# A minibinder interface with a Gilliamella CDI immunity protein

The starting design was a 76-residue minibinder, two helices joined by a long loop, that laid its first helix against a CDI immunity protein domain-containing protein from Gilliamella.

Target sequence, possibly one domain of the protein: MSNKIEWLSKVEKYIIENGGVDLYYLLETMYNEEKMNFLQFIYDASRGIGCDVHEGLGYALDQDYDSPDDFKNVDFYVGEMDSSELTPQHFVELMQVISDSYIDAHPKDKASIEHYMSKLRERYS

Starting design: GLTERELRRILFRIQFLKRVTRAALRANADPPGSRMPFFPDDFGGPAFEEYLDNPEFLRAFLEQLKEEEAEVEAAL

The two are predicted to dock like this:
Amino acid sequence: MSNKIEWLSKVEKYIIENGGVDLYYLLETMYNEEKMNFLQFIYDASRGIGCDVHEGLGYALDQDYDSPDDFKNVDFYVGEMDSSELTPQHFVELMQVISDSYIDAHPKDKASIEHYMSKLRERYS
Amino acid sequence: GLTERELRRILFRIQFLKRVTRAALRANADPPGSRMPFFPDDFGGPAFEEYLDNPEFLRAFLEQLKEEEAEVEAAL
């Protein structure tokens, strides 16, 4: 029995149609496994830090590299298959869409999310 | 020797372990009471969990993983 969270489900079609299939799957899986903490997720992203749900599911940002200058695109690791990629700028725009929906459902977190999104956007401008 | 598929599987695991090891090092460096989620439960088992709060071990392990990564990449 799937437990899809409403604020994430609202943007599912948009995210998937705009190259974010693996980003959506990662967030959906975090929720379904009771690992979801969106504040922590976006805080880490604003510092250039990705996350791993399992060995076969995660993503990397610049601070996950031995040399951050080697970071070119946001890579998603799904199974042992080729990773999908987003440009950093496209990643930021998808995260903004998700964050806006999260804020609608969690208005107490608005200031924190907006702050982290500002830092994330500055990081990958 | 190992096949390309076997080498790529090993490389994938090494890269995952590097990311988790870095997350553990960050958790040790963060202010007390801060808990960053990381998801280590499917790679090292109980033995690795024993060292999650030992940054000297984690730094040495990260360096070992970098060396192993370079060896696998050279074989590909």

All structures and binding outcomes here were computed, and none was measured.

Along binder helix 1, Arg9, Arg13, Lys18, Arg19, Arg22 and Arg26 formed salt bridges with acidic target residues, while Phe12 and Phe16 lay around target Glu55. The loop reached target Lys35, Gln40 and Arg47, and helix 2 passed target Asp66. Each round made replacements in the best binder so far, called the parent, and was judged against it.

## Helix 1 and the acidic face

Round 1 changed Phe12 to Arg and Phe16 to Tyr. Phe12 had rested on target Glu55, Tyr77 and Gly79, and Phe16 on target Asp52, His54 and Glu55. The predicted interaction benefited, and the variant became the parent. In a shifted pose, Arg12 lay against target Tyr77, Glu80 and Met81 and hydrogen bonded to the backbone of Gly79, Met81 and Asp82, while Tyr16 kept the old ring's partners. A phenyl ring cannot make those backbone bonds, so they may explain the gain, although neither replacement was tested alone.

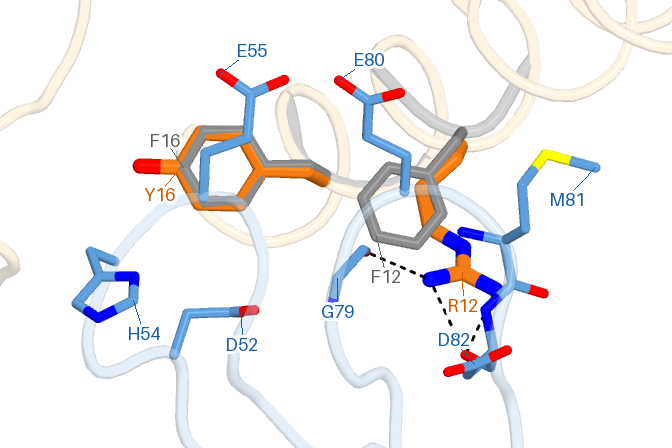
Phe12 to Arg and Phe16 to Tyr, with old side chains gray, new ones orange, and target residues including Asp52, Glu55 and Gly79 to Asp82 blue. These views use one predicted model apiece and draw its polar contacts as dashes; the discussion ignores those that don't recur across predictions.

Round 2 changed Arg13 to Gln and Asp30 to Tyr. Arg13 had formed a salt bridge with target Glu55, while Asp30 only grazed target Arg47. Predicted binding went down sharply. Gln13 hardly reached Glu55, and Tyr30 found no lasting partner. Losing the charge pair at Glu55 was a likely cause.

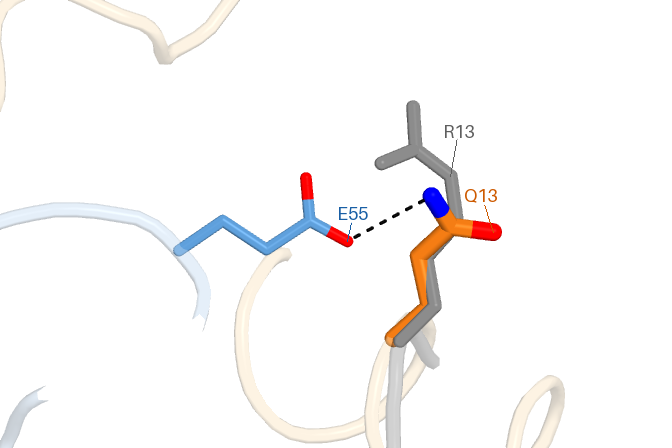
Arg13 to Gln beside target Glu55.

Round 3 changed Asp41 to Glu in the loop and Lys66 to Ala in helix 2. Asp41 had no regular contact, whereas Lys66 lay against target Asp66. The binding outlook was likely negative. Neither new residue engaged the target, which suggested that the positive side chain near Asp66 had been useful.

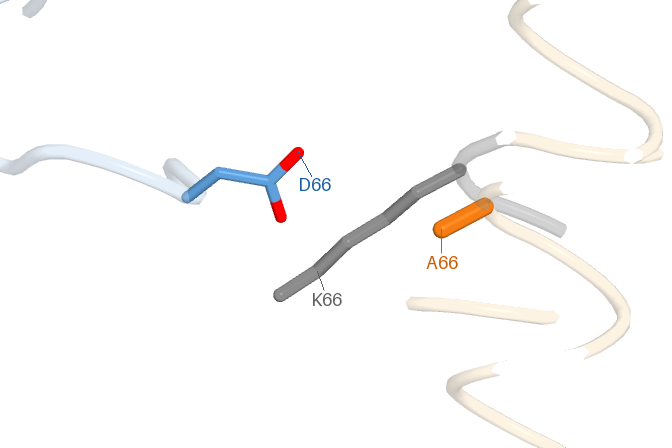
Binder Lys66 to Ala beside target Asp66.

Round 4 changed Arg9 to His and Arg19 to Leu. Arg9 had paired with target Glu80, and Arg19 with target Asp52 while also touching Asp64 and Tyr77. What followed for predicted binding was severe impairment. The variant could not be placed reliably, so its contacts were unknown. Leucine is uncharged and histidine mostly so, which probably left both acids without partners.

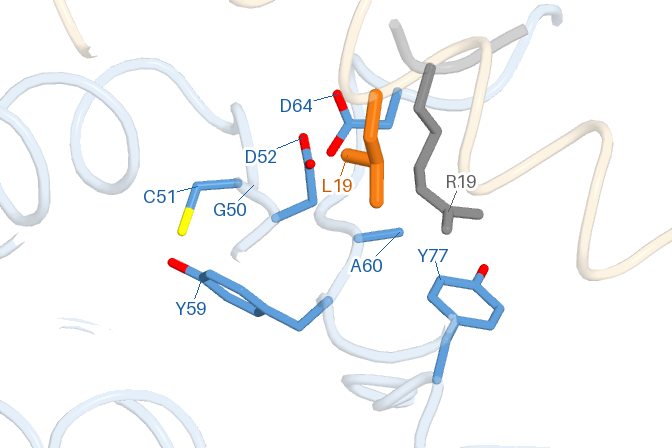
Arg19 to Leu near target Asp52, Asp64 and Tyr77.

## The loop and the patch around target Met81

Round 5 changed Pro32 to Glu and Gly33 to Asn, at loop positions that had made no consistent contact. The variant was predicted to bind better and became the parent. Asn33 settled against target Tyr43. Nearby, binder Asp30 formed a salt bridge with target Arg47, and binder Arg35 and Phe38 gained contact with target Gln40 and Val53, respectively. The pair may have seated the whole loop better, even though Glu32 itself stayed free.

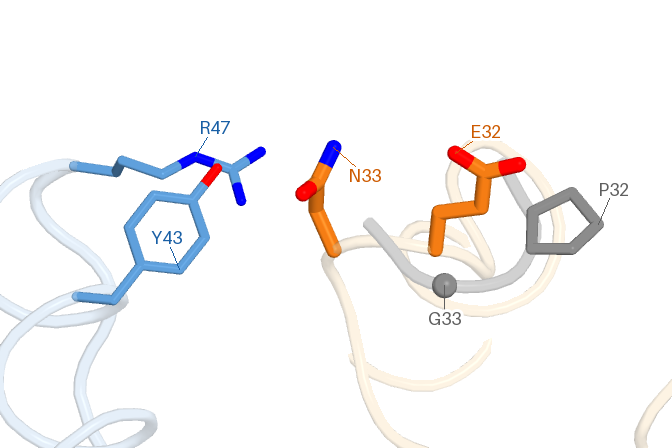
Pro32 to Glu and Gly33 to Asn near target Tyr43 and Arg47, with the old binder laid onto the new pose.

Round 6 changed Arg12 to Phe and Phe38 to Pro. Arg12 had held the target backbone around Met81, and Phe38 had touched target Lys35 and Val53. The pair produced weaker modelled binding. Phe12 lay on target Gly56, Tyr77, Gly79 and Glu80 without hydrogen bonds, and Pro38 only brushed target Asp52, Val53 and His54. This fitted a role for the arginine's backbone bonds, though the proline could also have contributed.

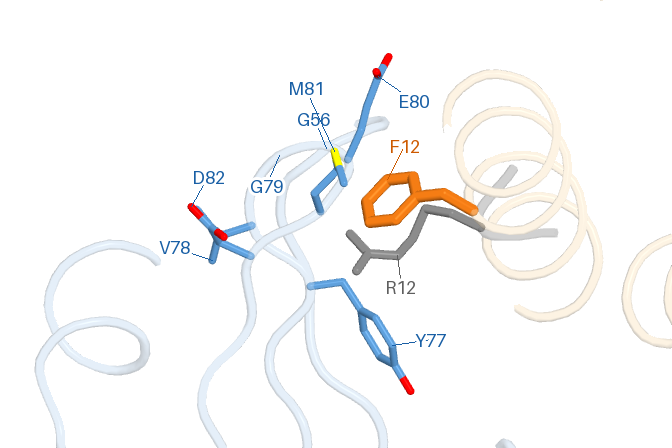
Arg12 to Phe against target Gly56 and the stretch from Tyr77 to Asp82.

Round 7 changed Arg8 to Lys and Phe38 to Glu. Arg8 had leaned on target Met81, and Phe38 on target Lys35 and Val53. The computed interaction was essentially unaffected, and the parent was kept. Lys8 still met Met81, and Glu38 formed a salt bridge with Lys35. That bridge may have offset the loss of the ring and of the pairing between binder Asp30 and target Arg47.

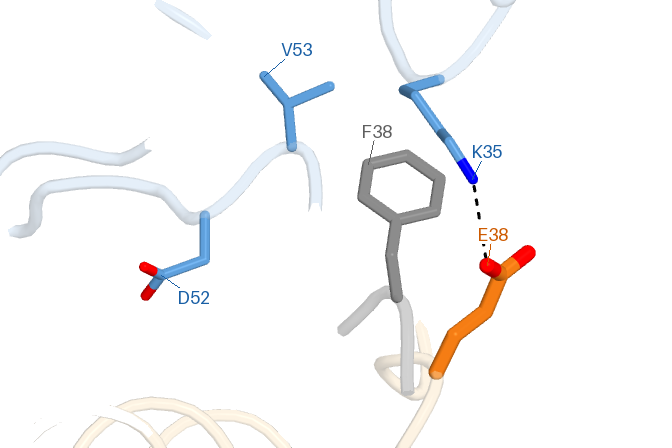
Phe38 to Glu near target Lys35, Asp52 and Val53.

Round 8 changed Arg12 to Pro and Phe38 to Gln, again replacing the partners of the target's Met81 patch and of its Lys35 and Val53. Binding went down in the prediction. Pro12 scarcely reached target Glu80, and Gln38 had no stable contact. Proline cannot donate arginine's hydrogen bonds and tends to disturb helices, and either effect could have mattered.

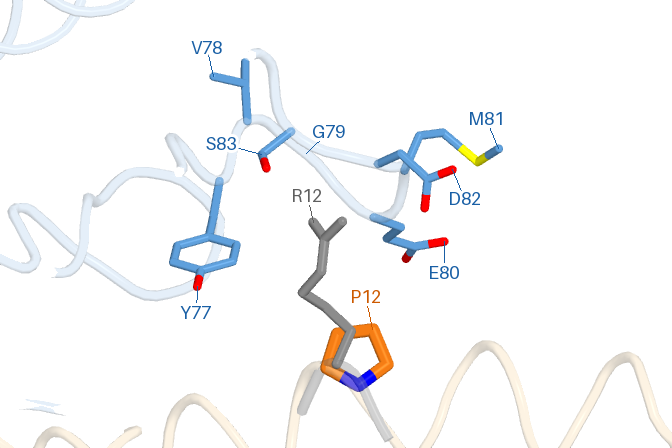
Arg12 to Pro beside the target stretch from Tyr77 to Ser83.

## Around target Glu55 and Asp66

Round 9 changed Tyr16 to Lys and Glu69 to Arg. Tyr16 had covered target Asp52, His54 and Glu55, with a hydrogen bond to the Glu55 backbone, while Glu69 sat near the like charge of target Asp66. The predicted outlook for binding was strongly negative. No dependable pose emerged. Since both new charges suited their acidic surroundings in principle, the missing ring was the likelier problem.

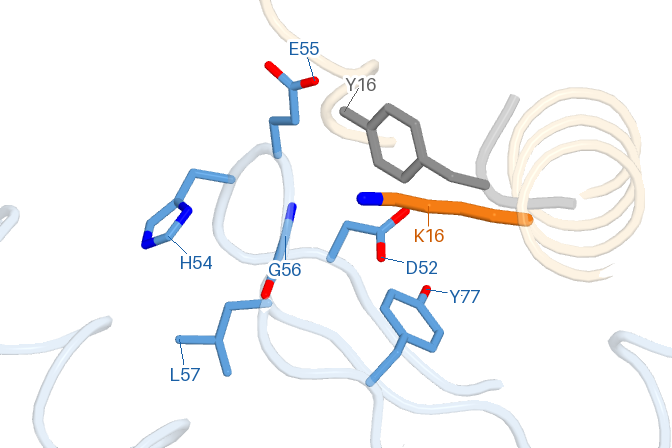
Tyr16 to Lys near target Asp52, His54 and Glu55.

Round 10 changed Tyr16 to Arg and Arg22 to Tyr. Tyr16 had occupied the same site by target His54, and Arg22 had bonded to the backbone of target Asp64 and paired with Asp66. A large impairment of modelled binding followed. The binder's placement was uncertain. Arginine may have been a poor substitute for the ring, and tyrosine at position 22 could not have kept the salt bridge.

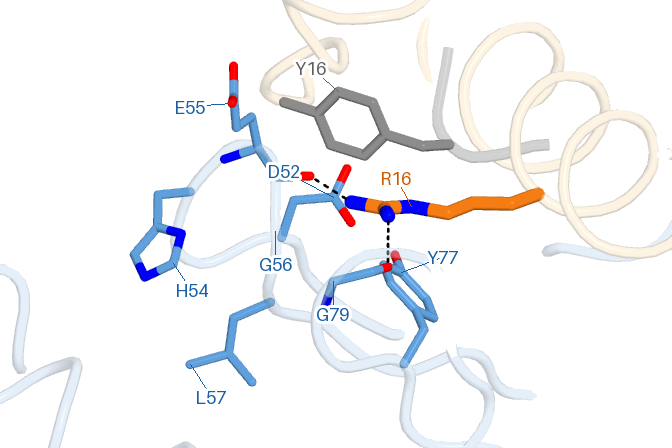
Tyr16 to Arg near target Asp52, His54, Glu55 and Tyr77.

Round 11 changed Arg13 to Phe and Arg22 to Asp. These arginines had formed salt bridges with target Glu55 and Asp66, respectively. The variant was expected to bind far worse. Its contacts could not be resolved, but removing both positive charges and putting an acid near target Asp64 and Asp66 plausibly turned attraction into repulsion.

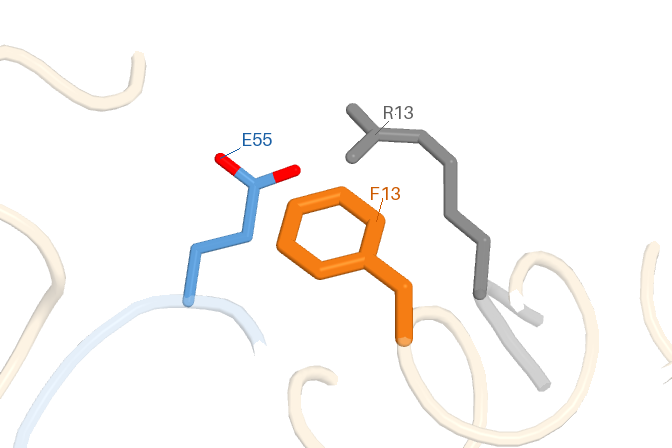
Arg13 to Phe beside target Glu55.

Round 12 changed Lys18 to Ser and Lys66 to Glu. Both lysines had met target Asp66, Lys18 through a salt bridge. The replacements produced much weaker predicted binding. Ser18 fell out of contact, Glu66 brought a negative charge close to Asp66, and binder Arg22 lost its bond to the backbone of target Asp64. As in round 3, this part of the target appeared to prefer positive neighbours.

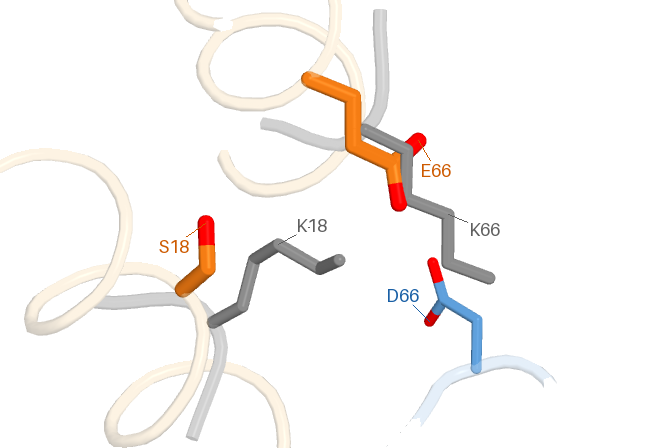
Binder Lys18 to Ser and Lys66 to Glu around target Asp66.

Round 13 changed Tyr16 to Asn and Arg35 to Thr. Tyr16 had lain across target Asp52, His54 and Glu55, and Arg35 against target Gln40. The modelled interaction suffered badly. There was no trustworthy pose to inspect. Asparagine is polar but was probably too small to cover the tyrosine's site, and the loop replacement may have added to the loss.

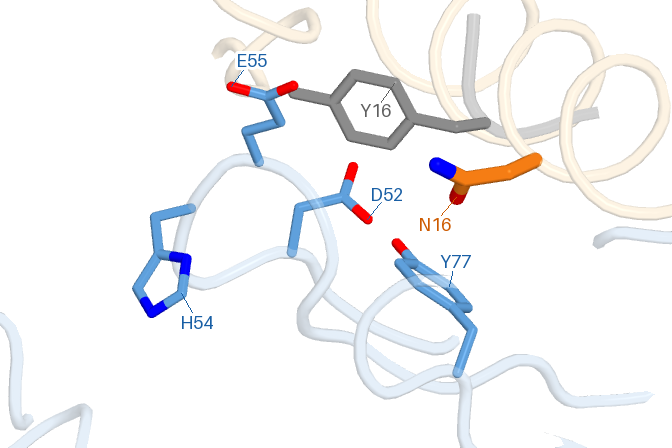
Tyr16 to Asn near target Asp52, His54, Glu55 and Tyr77.

## The rim and centre of the interface

Round 14 changed Arg8 to Leu and Leu52 to Lys. Arg8 had touched target Met81, while Leu52, in the loop, had no steady partner. Predicted binding went up, and the variant became the parent. Leu8 stayed on Met81, Lys52 remained free, and binder Arg35 gained a salt bridge with target Asp44. Leucine may suit the nonpolar methionine better than arginine or lysine did, but the contacts did not show which replacement was responsible.

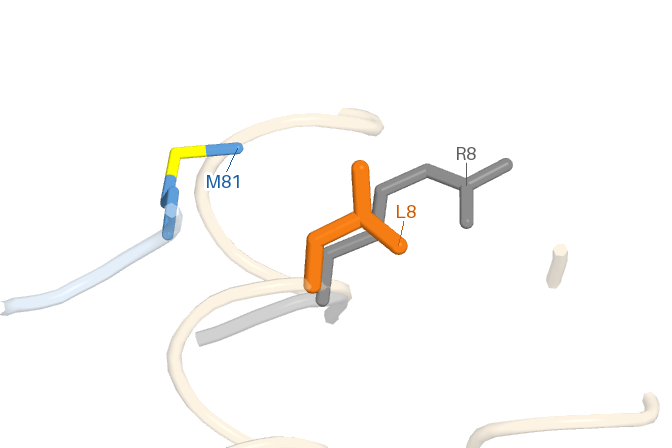
Arg8 to Leu beside target Met81.

Round 15 changed Arg5 to Gln and Tyr16 to Ile. Arg5 had only skimmed target Met81, whereas Tyr16 still sat on target Asp52, His54 and Glu55. The computed binding outlook was far poorer. No clear binding arrangement was found. Given how little Arg5 touched, the more plausible cause was that a branched aliphatic side chain could not stand in for a flat ring.

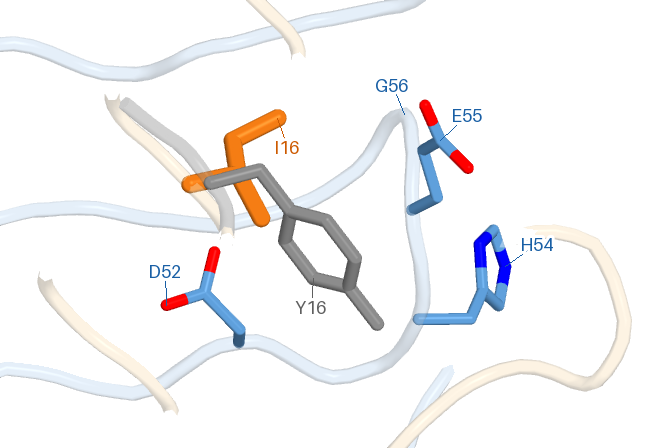
Tyr16 to Ile near target Asp52, His54 and Glu55, with the variant laid onto the earlier design's pose.

Round 16 changed Arg19 to Asn and Lys66 to Tyr. Arg19 had paired with target Asp52 and touched Asp64 and Tyr77, and Lys66 had met target Asp66. The predicted consequence for binding was a major impairment. The pose was too uncertain to give contacts. Both replacements removed positive charge next to target acids, the same likely cause as in rounds 3 and 4.

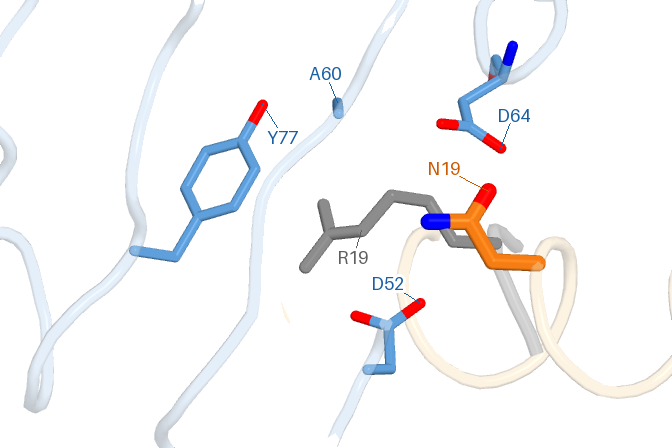
Arg19 to Asn near target Asp52, Ala60, Asp64 and Tyr77.

Round 17 changed Phe38 to Glu and Glu69 to Tyr. Phe38 had rested on target Lys35, and Glu69 had been close to target Asp66. The variant was predicted to bind about equally, so the parent stayed. Glu38 paired with Lys35, and Tyr69 removed the like charge without making a contact. These gains may have been cancelled elsewhere, as binder Arg26, Asp30 and Asn33 lost their respective bonds to target Asp64, Arg47 and Tyr43.

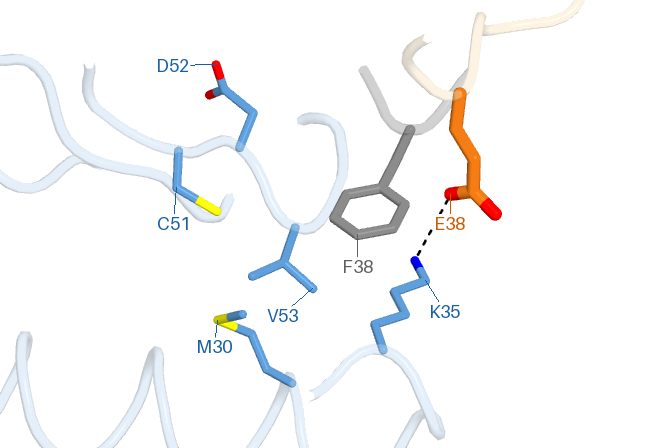
Phe38 to Glu near target Met30, Lys35 and Val53.

## The interface as a whole

The best design came from round 14 and was predicted to bind far better than the start. It carried Phe12 to Arg, Phe16 to Tyr, Pro32 to Glu, Gly33 to Asn, Arg8 to Leu and Leu52 to Lys.

Final design: GLTERELLRILRRIQYLKRVTRAALRANADPENSRMPFFPDDFGGPAFEEYKDNPEFLRAFLEQLKEEEAEVEAAL

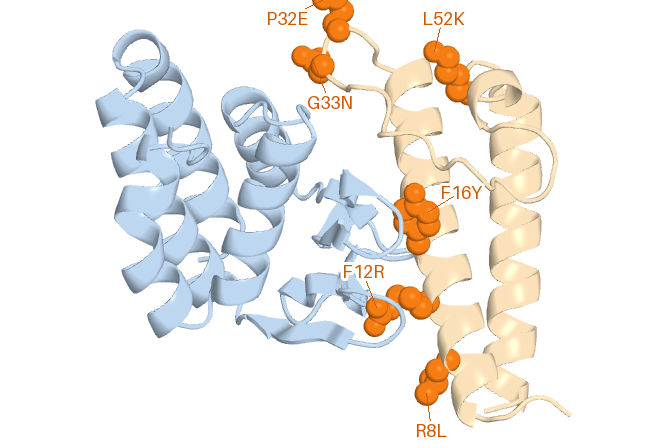
The final complex, with the target pale blue, the binder pale orange and side chains that differ from the start as orange spheres.

Because replacements came in pairs, preferences at single positions remain inferences. The predictions favored a positive face on helix 1, with binder Arg9 at target Glu80, Arg13 at target Glu55, Arg19 at target Asp52, and Lys18 and Arg22 at target Asp66, supported by Lys66 from helix 2. They also favored Arg12 bonded to the target backbone around Met81, and an aromatic ring at binder position 16, tyrosine in the best design. At the edges, Leu8 on target Met81 and Asn33 by target Tyr43 accompanied predicted gains, while binder position 38 tolerated either Phe or Glu.

The predictions argued against neutralizing or reversing the positive charges that met the target's acids, against Phe or Pro at binder position 12, and against Lys, Arg, Asn or Ile in place of the ring at position 16.